The target is an N-acetylmuramoyl-L-alanine amidase family protein from the Bacillus cereus group, possibly a single domain of it.

Target sequence: AMQTGWQEIENKRYYFDSDGVMQTGSTSIDEITYNFDNSGALIPTGEARWIKDGSNKYYLKSNGVMQTGWLELEEKTYYFDNNGAMQKEWLQLDGKTHYFDSNGVMQTGLVKVG

Starting nanobody, numbered sequentially along the chain: QVQLQESGGGLVQAGGSLRLSCAASGSISSKYNVGWYRQAPGKQRELVAHSYGANFALYADSVKGRFTISRDNAKNTVYLQMNSLKPEDTAVYYCNADSMYTPADDDDYWGQGTQVTVSS

Co-folded model of the target and the binder:
């Protein structure tokens, strides 16, 4: 049967497009860029790391996947949009207002209506 | 503290090739992402290529397929192979190292730059 989507084979991850074609090289999937070797296996990036691309910041996980959503790292909390971009300043998430500093770290504290 | 020194720039005819080198004074493989930016007269500095670990790199659309970033961790050196050069590639090329552990911008190191001039 035709394979589509993500597949795990012998502890390696592969991606097949909607036509069943195995992806190699740098591939965008749902607006997130992944890297596959010539055999189609997703390339581990080693240690997870920050990526700085102009004003945008990203976090690349060790498995080669860009972080989206909430991340807690070394007691700091971050949020990344669906494209992987780190969010800063005021943001409405899940019905709550959050503030992230210029380094993307969520700030906590009392908010008074005055 | 990391110090970066670029070399390999110069004058080349359109269609030609150059390889830039960036030698670092400290080990860059364990703490830093490394890459290349460029700045043409009257323009802002722009990304050319940046390496993130052994297997992931970003390239400007204008250089994809023509430029390749690589690194030699044993020599603590980053390379930019530039093929099929165009006059539009004329710029000062800067090596950059940024910390892989923080999103902060103040933990970056830059070289002094090397001039690449591509004649038509």
């Amino acid at each position: 049967a035709m394979q589509t989507g993500w597949q795990e084979i012998e502890n390696k991850r592969y991606y097949f497009d909607s036509d069943g074609v195995m992806q190699t090289g740098s591939t965008s999937i749902d607006e997130i860029t992944y890297n596959f070797d010539n055999s189609g296996a997703l390339i581990p990036t080693g240690e997870a790391r920050w990526i700085k691309d102009g004003s945008n910041k990203y976090y690349l996980k060790s498995n080669g996947v860009m972080q989206t959503g909430w991340l807690e790292l070394e007691e700091k909390t971050y949020y990344f949009d669906n494209n992987g971009a780190m969010q800063k300043e005021w943001l409405q998430l899940d019905g709550k207002t959050h503030y992230f500093d210029s380094n993307g770290v969520m700030q906590t504290g009392l908010v008074k209506v005055g | 503290q990391v110090q970066l020194q670029e070399s390999g720039g110069g004058l080349v005819q359109a269609g030609g090739s150059l390889r830039l080198s960036c030698a670092a004074s400290g080990s860059i493989s364990s703490k830093y992402n490394v890459g290349w930016y460029r700045q043409a007269p009257g323009k802002q500095r722009e990304l050319v290529a940046h390496s993130y670990g052994a297997n992931f790199a970003l390239y400007a659309d204008s250089v994809k397929g023509r430029f390749t970033i690589s690194r030699d961790n044993a020599k603590n050196t980053v390379y930019l192979q530039m093929n099929s050069l165009k006059p539009e590639d004329t710029a000062v090329y800067y090596c950059n190292a940024d910390s892989m552990y923080t999103p902060a911008d103040d933990d970056d190191y830059w070289g002094q730059g090397t001039q690449v001039t591509v004649s038509s």

Structures and binding changes alike come from a prediction model and its scoring of the interface, with nothing measured in the lab.

What does Thr102Leu do in the binder's CDR3 loop? The threonine only grazes the target's Trp50 and Lys52.

Prediction: The design is far inferior by the score to the starting nanobody, which remains the current lead. It has no reliable pose. Leucine is larger and lacks a hydroxyl, so it may disturb the loop's shape.

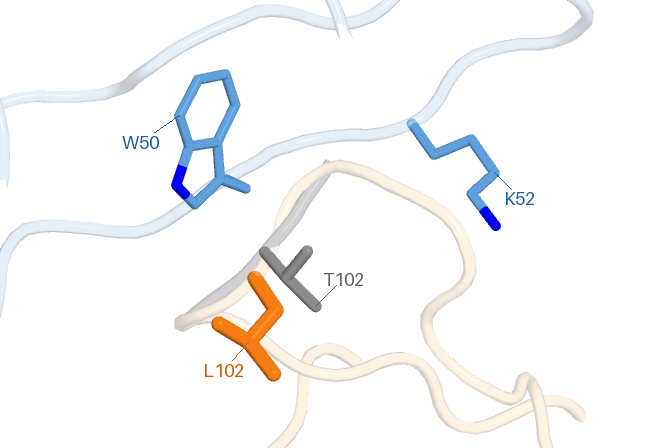
Thr102Leu near target Trp50 and Lys52, with the old side chain in gray, the new one in orange and target residues in blue. In every panel, a dashed line is a polar contact in that particular model; the discussion ignores those that don't recur across predictions.

How does the longer acid of Asp108Glu compare? This CDR3 aspartate forms a salt bridge with the target's Lys52.

Prediction: Glutamate comes out behind, and the model cannot place the binder with confidence. The charge is unchanged, which suggests that the bridge depends on the acid's exact reach.

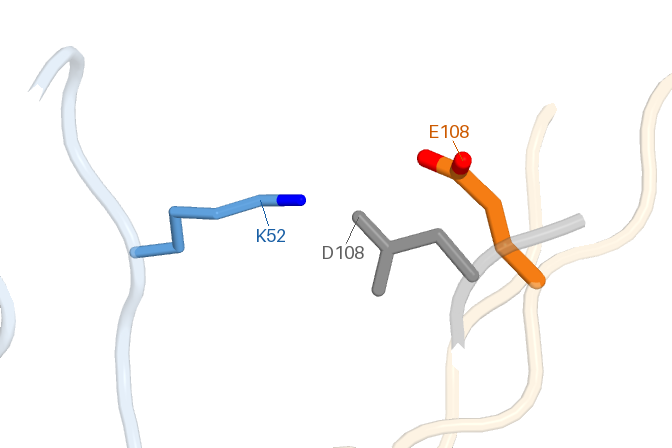
Asp108Glu beside target Lys52.

What happens when Phe56Leu removes a ring from CDR2? The phenylalanine rests against the target's Leu60 and Met66.

Prediction: The design is about level with the current lead and is not kept. Leucine packs against target Ile32, Tyr34 and Ile51 instead, while binder Ala54 and Asn55 gain hydrogen bonds. One set of greasy contacts seems to substitute for another.

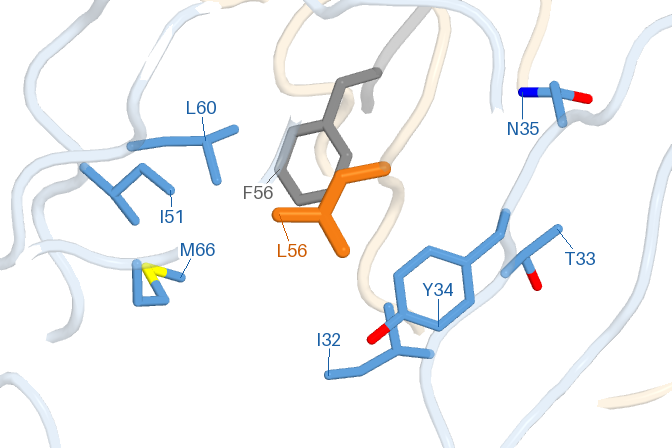
Phe56Leu among target Ile32, Tyr34, Ile51, Leu60 and Met66.

What about adding a side chain with Gly53Lys? This CDR2 glycine brushes the target's Thr45 and Arg49.

Prediction: Lysine falls far behind, with no dependable pose. It may crowd the loop or repel target Arg49, and glycine may also allow a backbone bend that other residues resist.

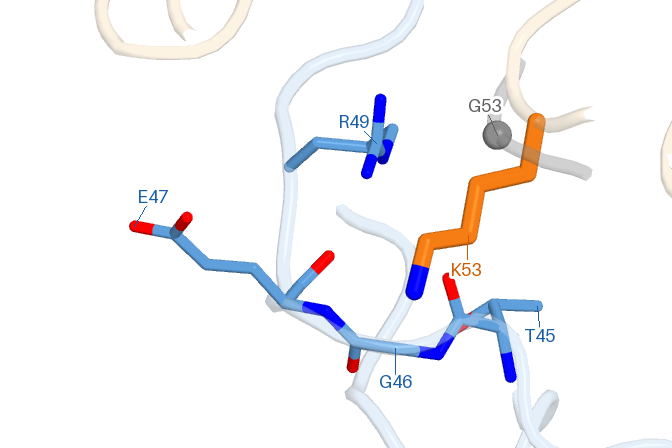
Gly53Lys laid onto the earlier design's pose, near target Thr45, Gly46, Glu47 and Arg49.

How does Met100Leu fare in CDR3? The methionine lies against the target's Glu47 and Arg49, and its backbone hydrogen-bonds to that of target Trp50.

Prediction: This design is inferior by the score. Leucine keeps the backbone bond and the Arg49 contact but leaves Glu47. Elsewhere, binder Lys64 gains a hydrogen bond to target Ser28, while binder Asp61 approaches the like charge of target Glu31. A branched side chain may fit here less easily than flexible methionine.

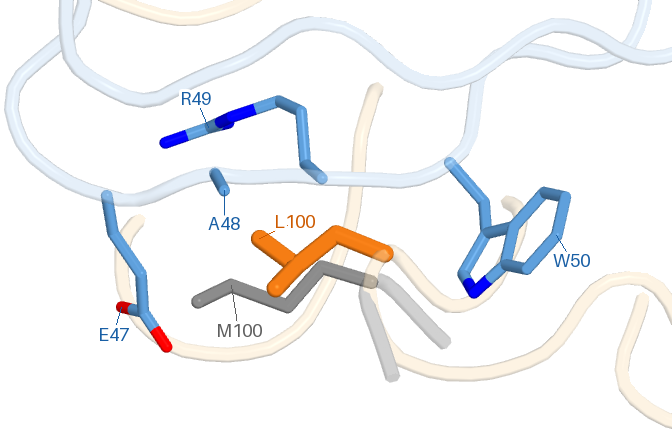
Met100Leu beside target Glu47, Ala48, Arg49 and Trp50.

What do Ser99Gln and Pro103Ser do together in CDR3? The binder's Ser99 has no consistent partner. Its Pro103 nestles against target Trp50, Met86 and Asn103, with a backbone hydrogen bond to target Lys57.

Prediction: The pair comes out far behind and yields no trustworthy pose. Losing proline's rigid, nonpolar ring is a plausible cause, but the glutamine could also contribute.

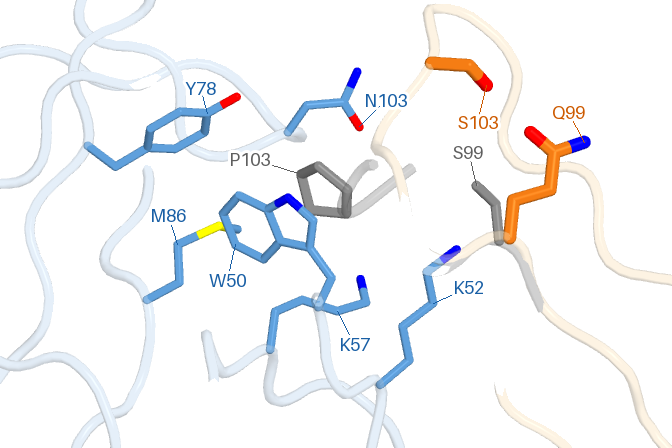
Ser99Gln and Pro103Ser laid onto the earlier design's pose, with target Trp50, Lys52, Lys57, Tyr78, Met86 and Asn103.

How does an aromatic ring, Met100Tyr, compare with methionine? The original again touches target Glu47 and Arg49 and pairs its backbone with target Trp50.

Prediction: Tyrosine ends up behind the current lead. It retains all those contacts and adds a hydrogen bond to target Glu47, so the contacts do not explain the loss. As with leucine, a less flexible bulky group may be awkward here.

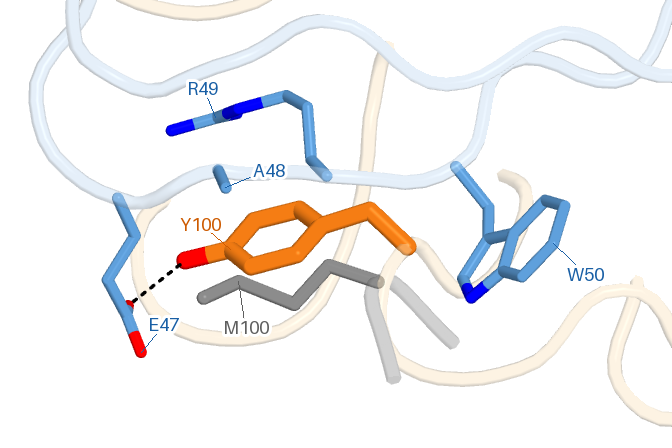
Met100Tyr beside target Glu47, Ala48, Arg49 and Trp50.

What follows from combining Tyr101Phe with Thr102Glu? In CDR3, Tyr101 leans on the target's Glu47 and hydrogen-bonds to it, while Thr102 skims target Trp50 and Lys52.

Prediction: The combination is inferior by the score, and its placement is uncertain. Phenylalanine lacks tyrosine's hydrogen-bonding hydroxyl, and glutamate puts a longer, charged group at 102. Either could be responsible.

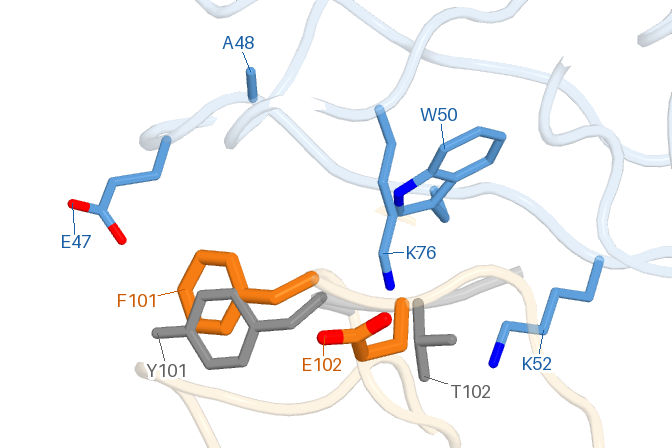
Tyr101Phe and Thr102Glu near target Glu47, Trp50, Lys52 and Lys76.

What does a positive charge, Ala104Lys, do in CDR3? The alanine hydrogen-bonds to the target's Lys52 through its own backbone.

Prediction: The score hardly moves, and the current lead stands. Lysine preserves the backbone bond and reaches target Asn103, but also comes near target Lys76. The added packing and the repulsion may cancel.

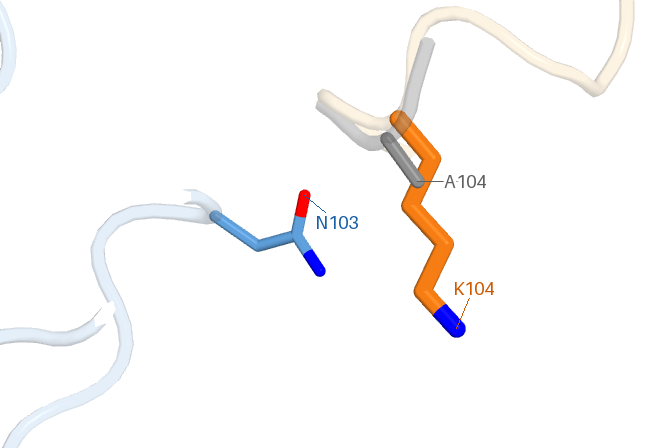
Ala104Lys beside target Asn103.

And a hydroxyl at the same site, Ala104Ser? The alanine's link is still that backbone bond to target Lys52.

Prediction: Serine comes out ahead, and this design becomes the current lead. The bond persists, and binder Phe56 picks up a contact with target Thr33. Serine itself finds no new partner, so the reason is unclear, though a small polar group may suit the loop.

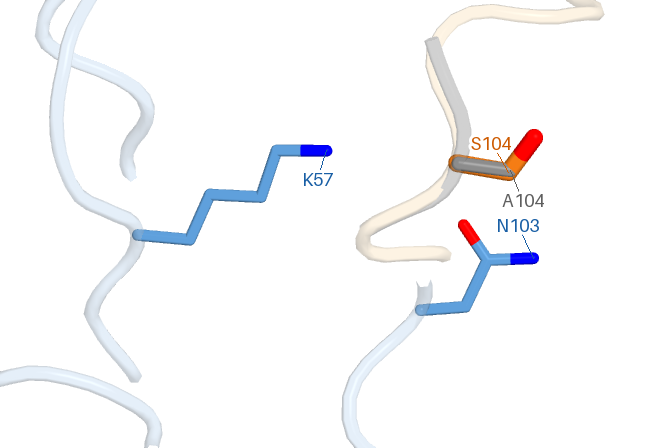
Ala104Ser near target Lys57 and Asn103.

What happens when Met100Ala trims the side chain in this new background? Methionine contacts target Glu47 and Arg49, alongside its backbone bond to target Trp50.

Prediction: The two designs are roughly tied, so methionine stays. Alanine holds on to Arg49 and the backbone bond. Binder Tyr101 loses its hydrogen bond to target Glu47, and binder Ser99 gains one to target Lys52. Position 100 appears to work mainly through its backbone, with Glu47 a dispensable partner.

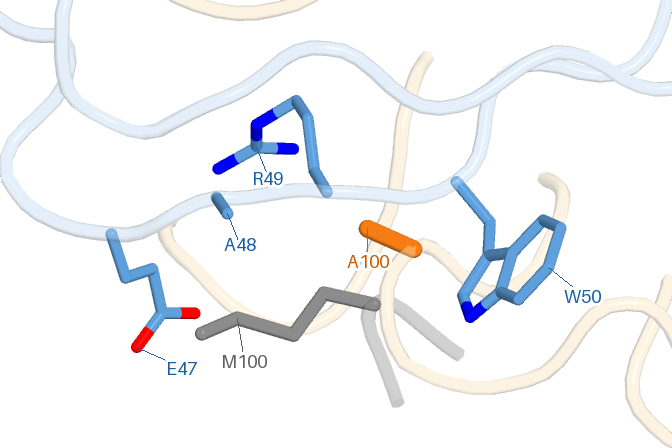
Met100Ala beside target Glu47, Ala48, Arg49 and Trp50.

How does Thr102Leu behave with Ser104 in place? In the current lead, the threonine's backbone hydrogen-bonds to the target's Lys52.

Prediction: Leucine is inferior by the score. The backbone bond survives, but binder Pro103 loses touch with target Met86, and binder Phe56 with target Thr33. Binder Asp61 also nears target Glu31, despite a new backbone bond between binder Ala57 and target Thr33. The larger residue may unseat the neighboring proline.

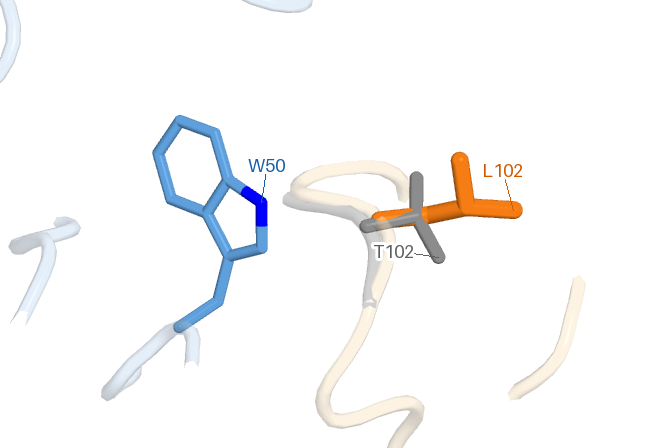
Thr102Leu beside target Trp50.

What is the effect of Tyr52Gln in CDR2? The binder's tyrosine packs against target Ile51 and hydrogen-bonds to the backbone of target Lys52.

Prediction: The design drops far behind. Glutamine still touches Ile51 but lacks the hydrogen bond. Binder Asn55 and Phe56 lose contacts too, while framework Tyr37 engages target Lys52, Asp53 and Gly54. This rearrangement suggests that Tyr52 helps position the whole binder.

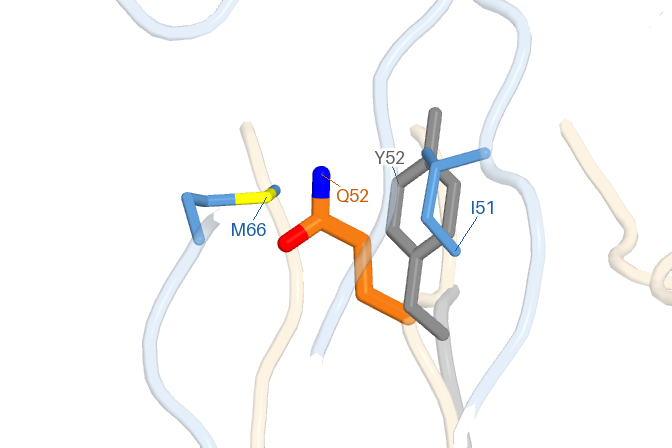
Tyr52Gln near target Ile51 and Met66, with the old binder laid onto the new pose.

What does a larger side chain, Leu58Tyr, do in CDR2? In the current lead, the leucine makes only glancing contact with target Glu31, Ile32, Thr33, Ile51 and Asp53.

Prediction: Neither design has a clear edge, and tyrosine is not carried forward. Its ring settles on target Glu31 and Ile32, and binder Leu47 meets target Asp53, but binder Phe56 leaves target Ile51. The extra bulk seems merely to redistribute the packing.

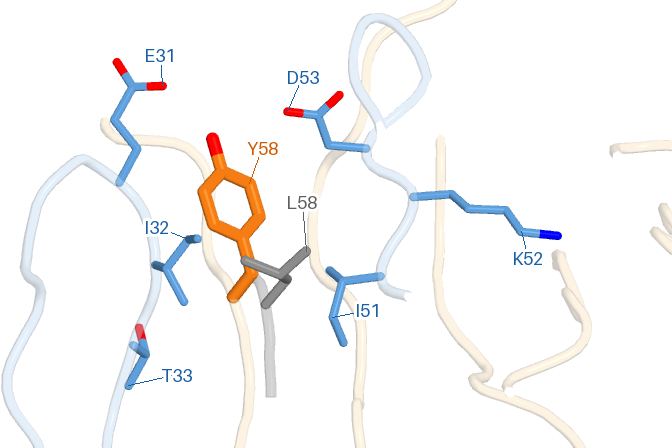
Leu58Tyr among target Glu31, Ile32, Thr33, Ile51 and Asp53.

How do Ala54Pro and Leu58Lys act together in CDR2? Ala54 has no lasting target contact, and Leu58 sits loosely beside a patch that includes the target's acidic Glu31 and Asp53.

Prediction: The pair is superior by the score and becomes the current lead. Lys58 packs against target Asp53 and forms a salt bridge with it, while Pro54 grazes target Thr45. Binder Tyr52 and Ser99 gain hydrogen bonds, though binder Met100 and Tyr101 give up contacts with target Glu47. Charge pairing and a stiffer loop are both plausible benefits, and this design cannot separate them.

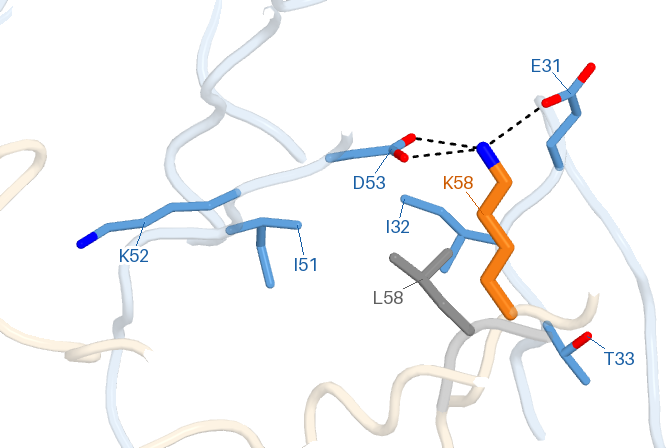
Leu58Lys among target Glu31, Ile32, Thr33, Ile51 and Asp53.

What happens when Ser104Gly removes a CDR3 side chain? The serine's backbone hydrogen-bonds to the target's Lys52.

Prediction: Glycine comes out far behind. It loses that bond and only brushes target Asn103. Binder Asp98 and Ser99 also let go of target Lys52, and binder Met100 shifts away from target Arg49. Alanine, lysine and serine all supported the backbone bond, so glycine's flexibility probably loosens the loop.

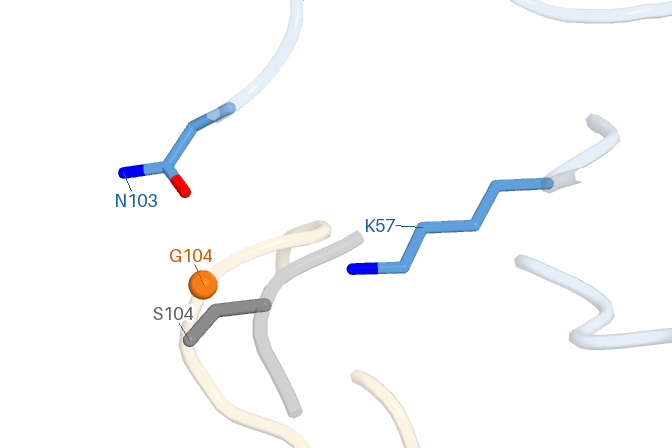
Ser104Gly near target Lys57 and Asn103.

How does Phe56Ile fit in CDR2? In the current lead, the phenylalanine rests on the target's Thr45.

Prediction: Isoleucine pulls ahead, giving a new current lead. It keeps the Thr45 contact and adds target Ile32, Tyr34 and Leu60. Binder Tyr52 and Pro54 gain packing, and binder Asn55 pairs its backbone with target Asn35, although binder Ser99 loses its bond to target Lys52. Isoleucine branches close to the backbone, which may suit this strand-like pairing. Leucine made no difference earlier, but in another background, so the comparison is imperfect.

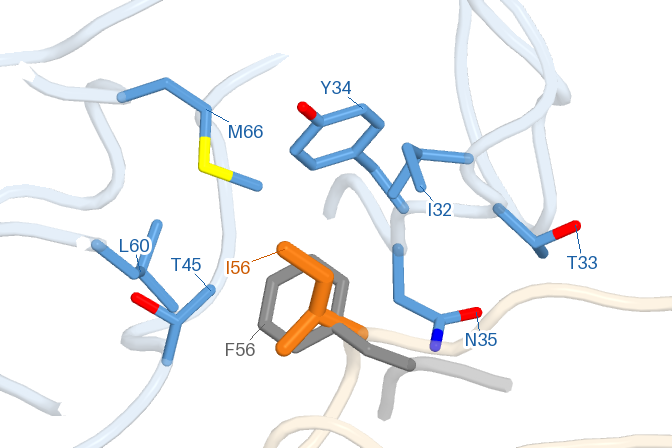
Phe56Ile among target Ile32, Tyr34, Asn35, Thr45 and Leu60.

What comes of pairing Asp98Val with Met100Ala in CDR3? Asp98 lies against the target's Lys52, while Met100 touches target Arg49 and shares a backbone bond with target Trp50.

Prediction: The result is essentially a draw, and neither mutation is kept. Both new residues preserve those contacts, which suggests that the original side chains are not essential. However, binder Thr102 and Ser104 lose their backbone bonds to target Lys52, and binder Arg71 nears the like charge of target Arg49.

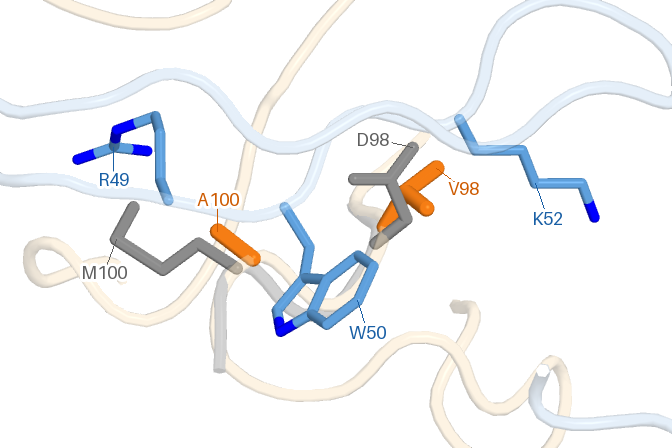
Asp98Val and Met100Ala near target Arg49, Trp50 and Lys52.

The best design overall carries Ala54Pro, Phe56Ile, Leu58Lys and Ala104Ser. It is far superior to the starting nanobody by the score, and its predicted interface is moderately confident.

Final sequence: QVQLQESGGGLVQAGGSLRLSCAASGSISSKYNVGWYRQAPGKQRELVAHSYGPNIAKYADSVKGRFTISRDNAKNTVYLQMNSLKPEDTAVYYCNADSMYTPSDDDDYWGQGTQVTVSS

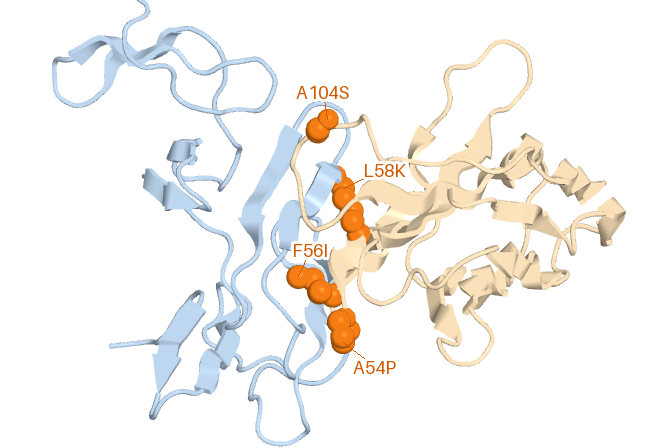
The final complex, with the target in pale blue, the binder in pale orange and side chains that differ from the start as orange spheres.

The predictions favor a binder that engages the target's strand from Arg49 to Asp53 and the neighboring surface from Glu31 to Asn35. In CDR2, they favor tyrosine at 52 against target Ile32 and Ile51, glycine at 53, and isoleucine at 56 on the patch formed by target Ile32, Tyr34, Thr45 and Leu60. Binder Asn55 and Ala57 add backbone bonds to target Asn35 and Thr33. Lysine at 58 bridges target Glu31 and Asp53 in the final model, though its benefit is seen only together with proline at 54.

In CDR3, the predictions favor a loop that presents its backbone to target Trp50, Lys52 and Lys57. That means methionine or alanine at 100, threonine at 102, proline at 103 against target Trp50 and Met86, and serine at 104. Aspartates at 105 and 108 pair with target Lys57 and Lys52 respectively. Binder Asn33 in CDR1, never varied here, hydrogen-bonds to target Arg49 and Trp50.

The predictions disfavor glutamine at binder position 52, lysine at 53, leucine or tyrosine at 100, leucine at 102, glycine at 104 and glutamate at 108, as well as the pairs Ser99Gln with Pro103Ser and Tyr101Phe with Thr102Glu. Added bulk alone brings no predicted gain, so fit and loop shape appear to matter more than size.